Interviewer: The target is a bacterial KTSC domain-containing protein: MIKRKQIESSILNSIGYDSESEILEIELKKPKQVRQYYNFSKDTWKEFEDTDSKGLYFLKYIKDQYDELRFAKR

The starting nanobody is: DVQLVESGGGLVQPGGSLRLSCVASGFLPPWHVPGWVRQAPGKGLEWVSEINYMTPISYADSVKGRFAISRDNAKNTLYLQMNRLKPEDTAVYYCARGEEPRIGGAYAGQGTQVTVSS

Predicted complex (target, then binder):
Amino acid sequence: MIKRKQIESSILNSIGYDSESEILEIELKKPKQVRQYYNFSKDTWKEFEDTDSKGLYFLKYIKDQYDELRFAKR
Amino acid sequence: DVQLVESGGGLVQPGGSLRLSCVASGFLPPWHVPGWVRQAPGKGLEWVSEINYMTPISYADSVKGRFAISRDNAKNTLYLQMNRLKPEDTAVYYCARGEEPRIGGAYAGQGTQVTVSS
Repeated sequence: MIKRKQIESSILNSIGYDSESEILEIELKKPKQVRQYYNFSKDTWKEFEDTDSKGLYFLKYIKDQYDELRFAKR
Repeated sequence: DVQLVESGGGLVQPGGSLRLSCVASGFLPPWHVPGWVRQAPGKGLEWVSEINYMTPISYADSVKGRFAISRDNAKNTLYLQMNRLKPEDTAVYYCARGEEPRIGGAYAGQGTQVTVSS
């Protein structure tokens, strides 16, 4: 299970990363949904984690850029 | 509203067999394309198999002749029979559903771990 941390964002509720598997996990607010993004490099995670607006970074650089699974709960 | 629960994974020796199950609860529209995807350690997602009334049953080349997908509509259950398992089949297996379950946007359950090792 990937541990997520809550963040302040208009579109994201929490984010988490597993460096061993290279999976980014994101919880969206609307729709309420968890998504996993695959082959997500550790360097990109550091950049995402350090950005001031995680919602904008997600929309610009993550959404639709990676192989993805969607989950109703996780 | 559909929940998916995969089961049937485990540790097995090369050459062995496992049968994976995916039980769906909730409404299941007929236009959803159910199938199986897997994620091996250090690799991305790999589409494995899908079954649909509108398209022929299909398999990834790496599993043809060894894996068989089937469905029991009365039980709302999708199956993957895996025979002659190899170490490269080691992965988390997900039951995937959606209009295009092969790539992004497919809904999945928690996954079930399959480990093929001596």

Designer: All structures and binding effects here are computed, not measured.

Interviewer: Numbering each chain sequentially, does binding drop with Y to M at nanobody position 107?

Designer: Yes, it is predicted to drop. Y107, in the binder's CDR3 loop, rests against target R70. The mutant has no reliable binding pose, so its contacts are unknown, and the starting design remains the parent.

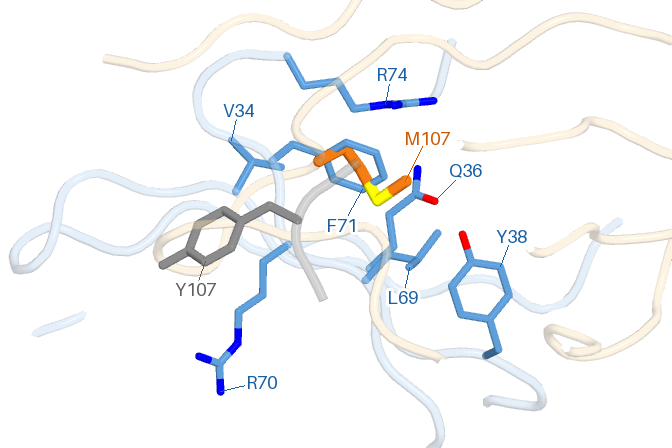
Y107M is overlaid on the parent's pose near target L69, R70 and F71, with the old side chain gray, the new orange and target residues blue. Only one of the repeated predictions is pictured each time, with dashes for its possible hydrogen bonds; some don't hold up in repeat predictions, and the text doesn't count them.

Interviewer: What affinity change is expected from G to D at 104, G to K at 105 and Y to M at 107?

Designer: A predicted decrease. Both glycines graze target E68, and G105 also brushes R70. The mutant cannot be placed with confidence, and the substitutions' effects cannot be separated.

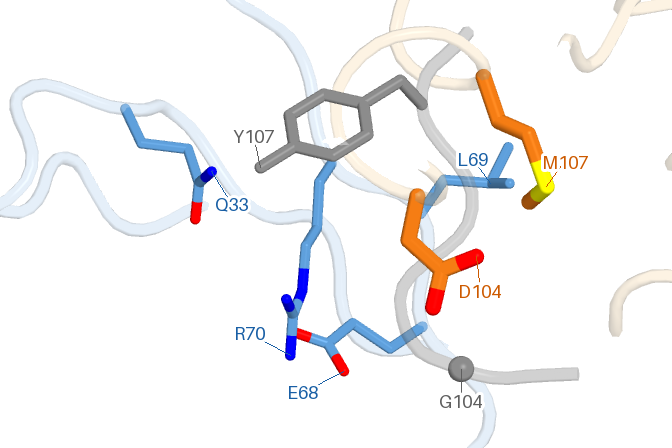
Y107M and G104D are overlaid on the parent's pose beside target E68, L69 and R70.

Interviewer: How does G to Q at 105, A to E at 106 and Y to W at 107 compare with the parent?

Designer: It falls behind in predicted binding, with no dependable pose. The parent's A106 forms a backbone hydrogen bond with target R70. Glutamate there might be unwelcome near target E68, but that is conjecture.

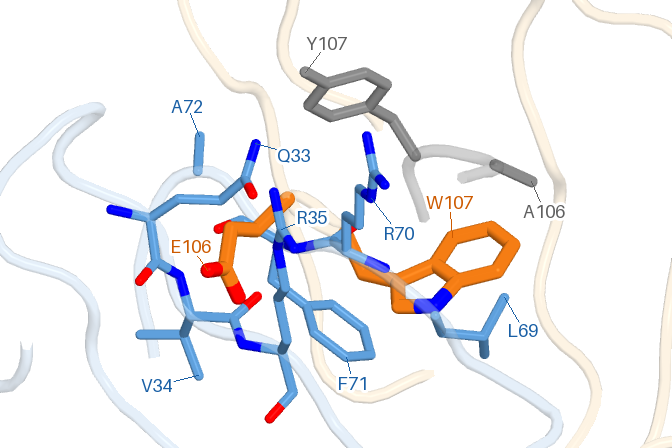
Y107W and A106E are overlaid on the parent's pose near target L69 through A72.

Interviewer: Does A to Y at 106 alone give stronger binding?

Designer: No, modelled binding weakens. The pose becomes uncertain, so I cannot say whether the backbone bond to target R70 survives.

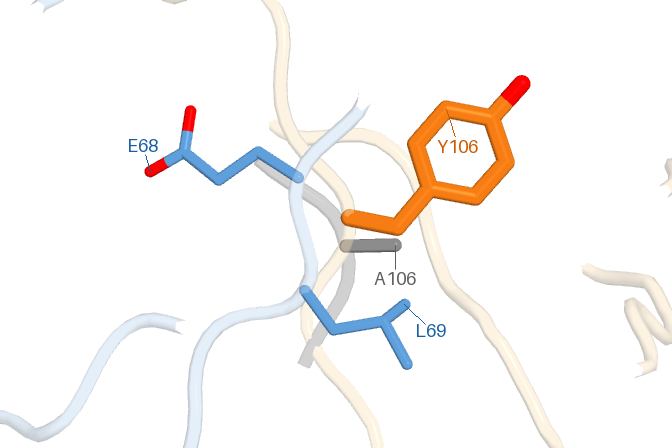
A106Y is shown with target E68 and L69.

Interviewer: Does G to I at 105 strengthen or weaken the complex?

Designer: It is predicted to weaken it. Glycine only skims target E68 and R70. A bulky hydrocarbon may suit those charged neighbours poorly, though there is no trustworthy pose to confirm that.

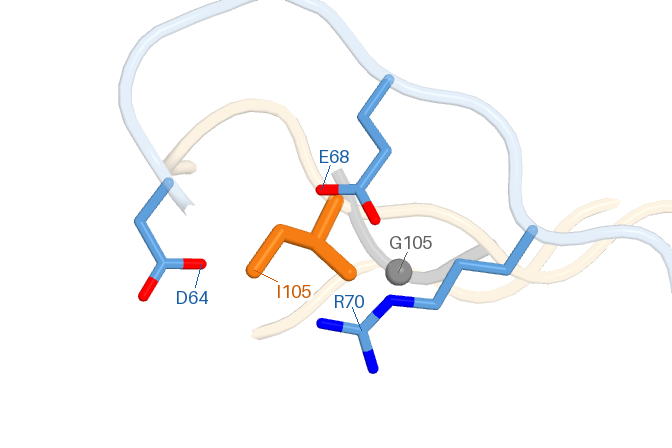
G105I is shown with target D64, E68 and R70.

Interviewer: Does binding fall after Y to A at 107?

Designer: Yes, in the prediction. Alanine removes the ring that lies against target R70, plausibly costing support, and no clear pose emerges. The starting design is still the parent.

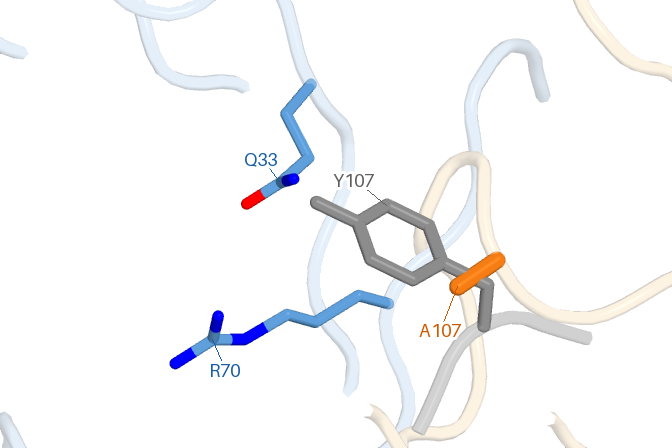
Y107A is overlaid on the parent's pose beside target Q33 and R70.

Interviewer: What should happen to affinity with G to S at 105, A to W at 106 and Y to M at 107?

Designer: A large increase is predicted, and this mutant becomes the parent. S105 hydrogen-bonds to target E68, which glycine hardly reaches. W106 keeps the backbone bond to target R70, adds one to E68 and lies against L69, pairing the loop with a target strand. M107 contacts target A72, whereas tyrosine contacts R70.

Elsewhere, binder L4, E99 and R102 pick up target A72, R70 and D64, respectively. Binder V37 and A108 lose target L69, and A108 also loses F71. No single substitution earns the credit, and since M107 alone is unfavorable, context evidently matters.

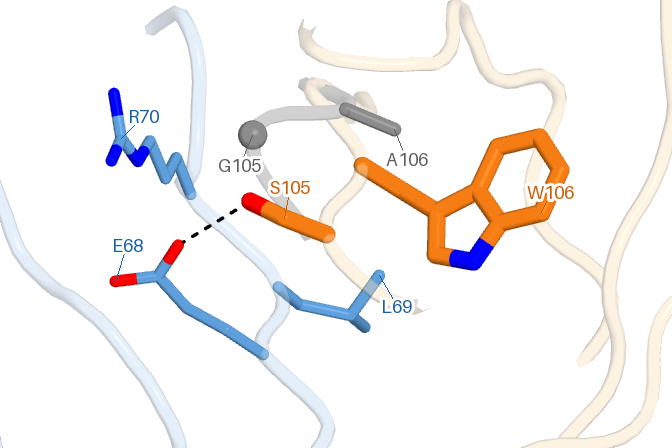
A106W and G105S are shown with target E68, L69 and R70.

Interviewer: How does S to T at 105 stack up against this parent?

Designer: It comes out ahead in predicted binding and is kept. Serine's hydrogen bond gives way to packing against target E68 and R70, probably helped by threonine's extra methyl group. Binder P101 gains contact with target D64, binder R102 moves its salt bridge from D64 to D67, and binder E99 leaves R70.

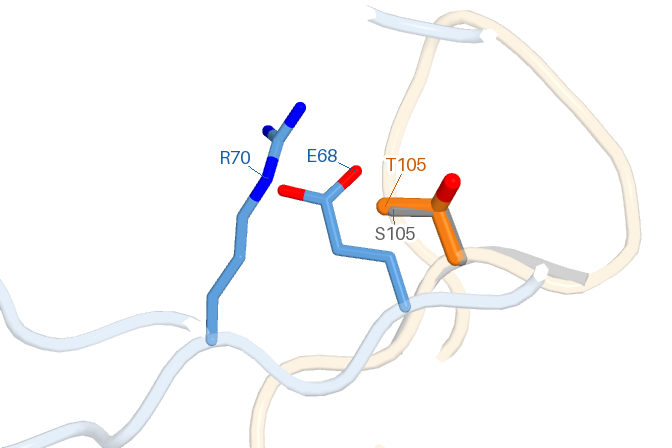
S105T is shown with target E68 and R70.

Interviewer: Does R to Q at 102 make binding stronger?

Designer: No, predicted binding weakens greatly, with no credible pose. R102 lies against target D64 and Y66, hydrogen-bonds to the Y66 backbone and forms a salt bridge with D67. Shorter, neutral glutamine probably cannot hold this acidic loop as arginine does.

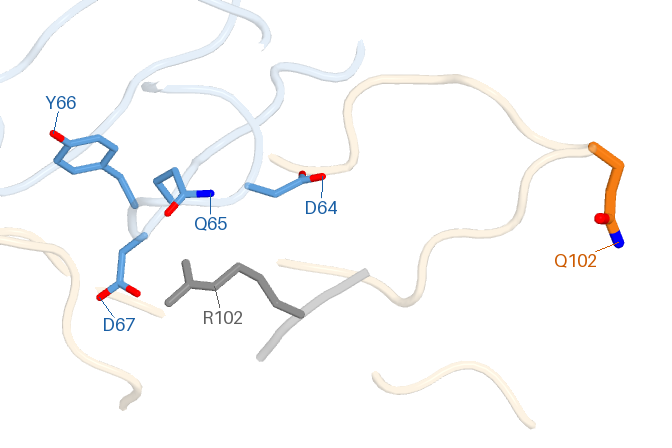
R102Q is overlaid on the parent's pose beside target D64 through D67.

Interviewer: Is the complex strengthened or weakened by P to E at 101, G to Y at 104 and W to F at 106?

Designer: Greatly weakened, as modelled. In the parent, P101 touches target D64, G104 bonds to the target E68 backbone, and W106 covers target L69. An acid near D64 or a smaller ring on L69 could hurt, but the mutant's placement is too uncertain to tell.

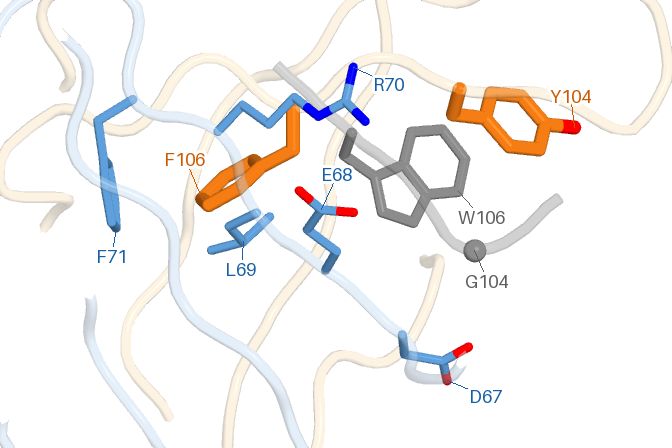
W106F and G104Y are overlaid on the parent's pose near target D67 through F71.

Interviewer: Does binding go down with I to K at 103, G to N at 104 and W to Q at 106?

Designer: Yes, a steep fall is predicted, without a convincing pose. I103 scarcely meets target D67, while G104 and W106 pair with the target strand. Losing tryptophan's hydrophobic surface is a plausible cause, though it is not isolated here.

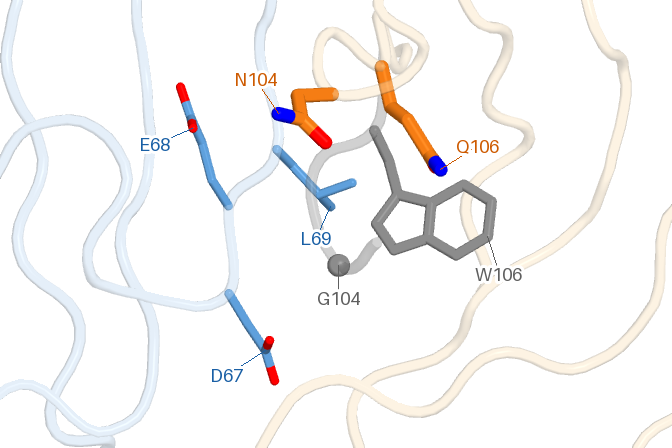
W106Q and G104N are shown with target D67, E68 and L69.

Interviewer: What is the expected affinity change for I to R at 103 alone?

Designer: A computed decrease, so isoleucine stays. Arginine also only brushes target D67, forming no salt bridge, and binder Q3 loses contact with target K73. The local contacts do not explain the decline.

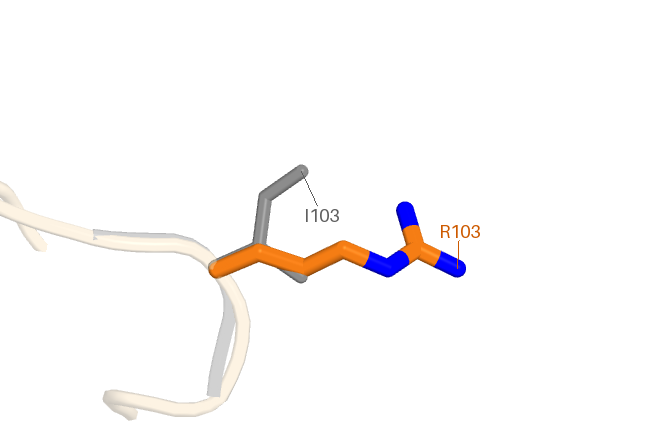
I103R is shown with no target residue close enough to draw.

Interviewer: Where does G to R at 104 stand against the parent?

Designer: Ahead in predicted binding, so it becomes the parent. R104 keeps the backbone bond to target E68 and adds packing and a salt bridge with D67. Binder R102 gives up its bonds to target Y66 and D67 and bridges to D64, which binder P101 leaves. Giving each aspartate its own arginine seems to outweigh bringing R102 near the target's positive R70.

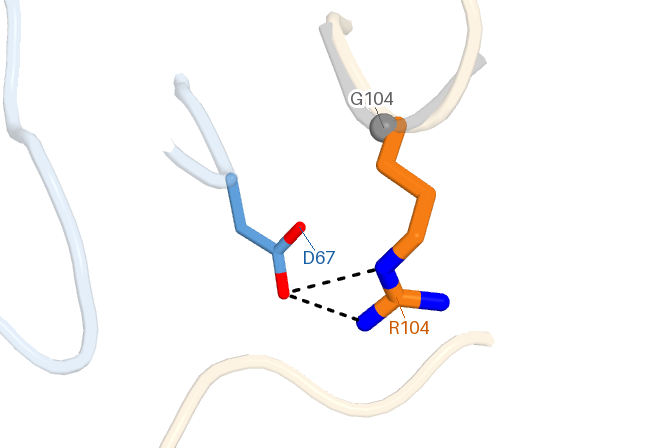
G104R is shown with target D67.

Interviewer: Does combining M to E at 54, S to Y at 58 and R to Q at 102 tighten binding?

Designer: No, it is predicted to be much weaker. Positions 54 and 58, in the CDR2 region, have no lasting target contact before or after. Q102 has none either, so the salt bridge to target D64 disappears. Binder T105 gains a hydrogen bond to target E68 and binder A108 reaches L69, but binder Q39 loses Y38. Given its earlier effect alone, Q102 is the likeliest cause.

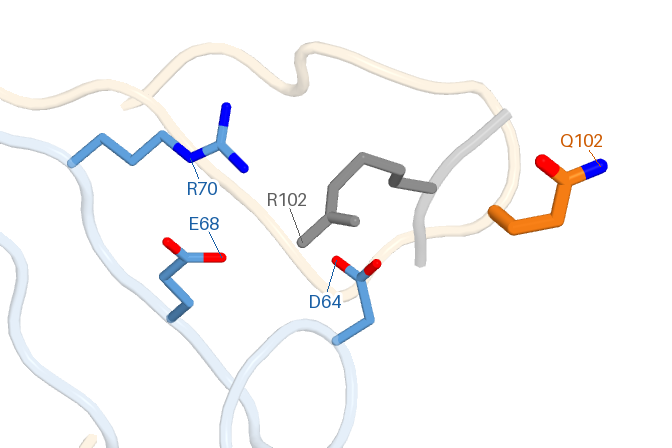
R102Q is shown with target D64, E68 and R70.

Interviewer: Does W to S at 106 strengthen or weaken the complex?

Designer: It weakens the modelled complex sharply. Serine keeps the backbone bonds to target E68 and R70 but loses the packing on L69, and binder R102 lets go of target D64. Backbone pairing apparently needs support from the large side chain.

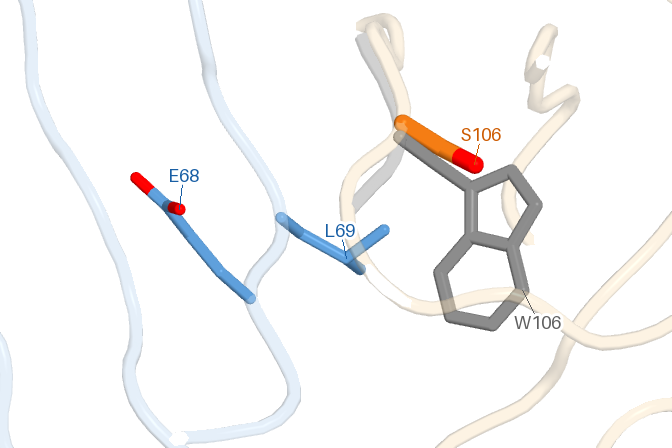
W106S is shown with target E68 and L69.

Interviewer: Does binding decline after E to R at 100?

Designer: Yes, it is expected to, so the parent stays. E100, in CDR3, has no persistent target contact. Arginine gains a salt bridge with target D64 but sits near positive R70. Binder R102 loses its packing on D64, and binder Q39 loses target I23. Repulsion and competition may outweigh the new bridge.

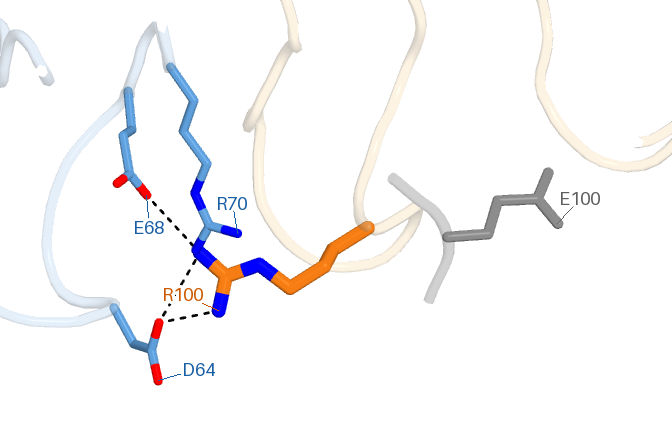
E100R is shown with target D64, E68 and R70.

Interviewer: Which design is best overall?

Designer: The one carrying R104, T105, W106 and M107. It is predicted to bind far better than the start, with moderate confidence in its interface: DVQLVESGGGLVQPGGSLRLSCVASGFLPPWHVPGWVRQAPGKGLEWVSEINYMTPISYADSVKGRFAISRDNAKNTLYLQMNRLKPEDTAVYYCARGEEPRIRTWMAGQGTQVTVSS

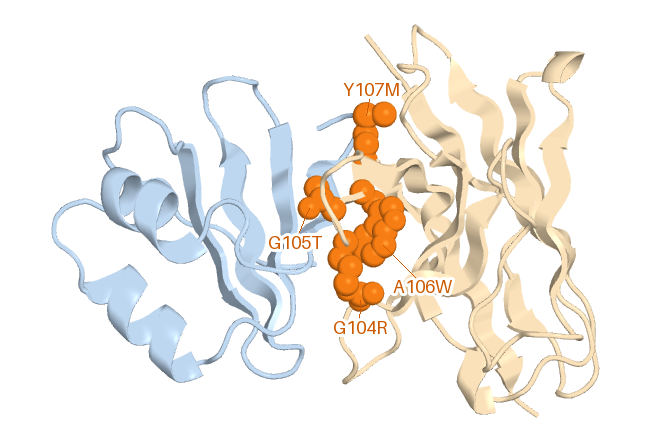
The whole final complex shows the target in pale blue, the binder in pale orange and side chains differing from the start as orange spheres.

Interviewer: What does this target want from a binder?

Designer: The predictions favor a CDR3 whose backbone at 104, 106 and 108 pairs with target E68, R70 and A72. Along it, they favor arginines at 102 and 104 for target D64 and D67, compact threonine at 105, and tryptophan at 106 against target L69. Methionine at 107 meets target A72, but is favored only as part of a combination. Binder framework residues Q39, L45 and Y94 cover the largely hydrophobic patch of target I23, Y38, L69 and F71.

They disfavor glutamine at 102, serine at 106 and, in the starting loop, isoleucine at 105, tyrosine at 106, or methionine or alanine alone at 107. Positive charge appears to need precise placement, since arginine at 100 or 103 lowers predicted binding.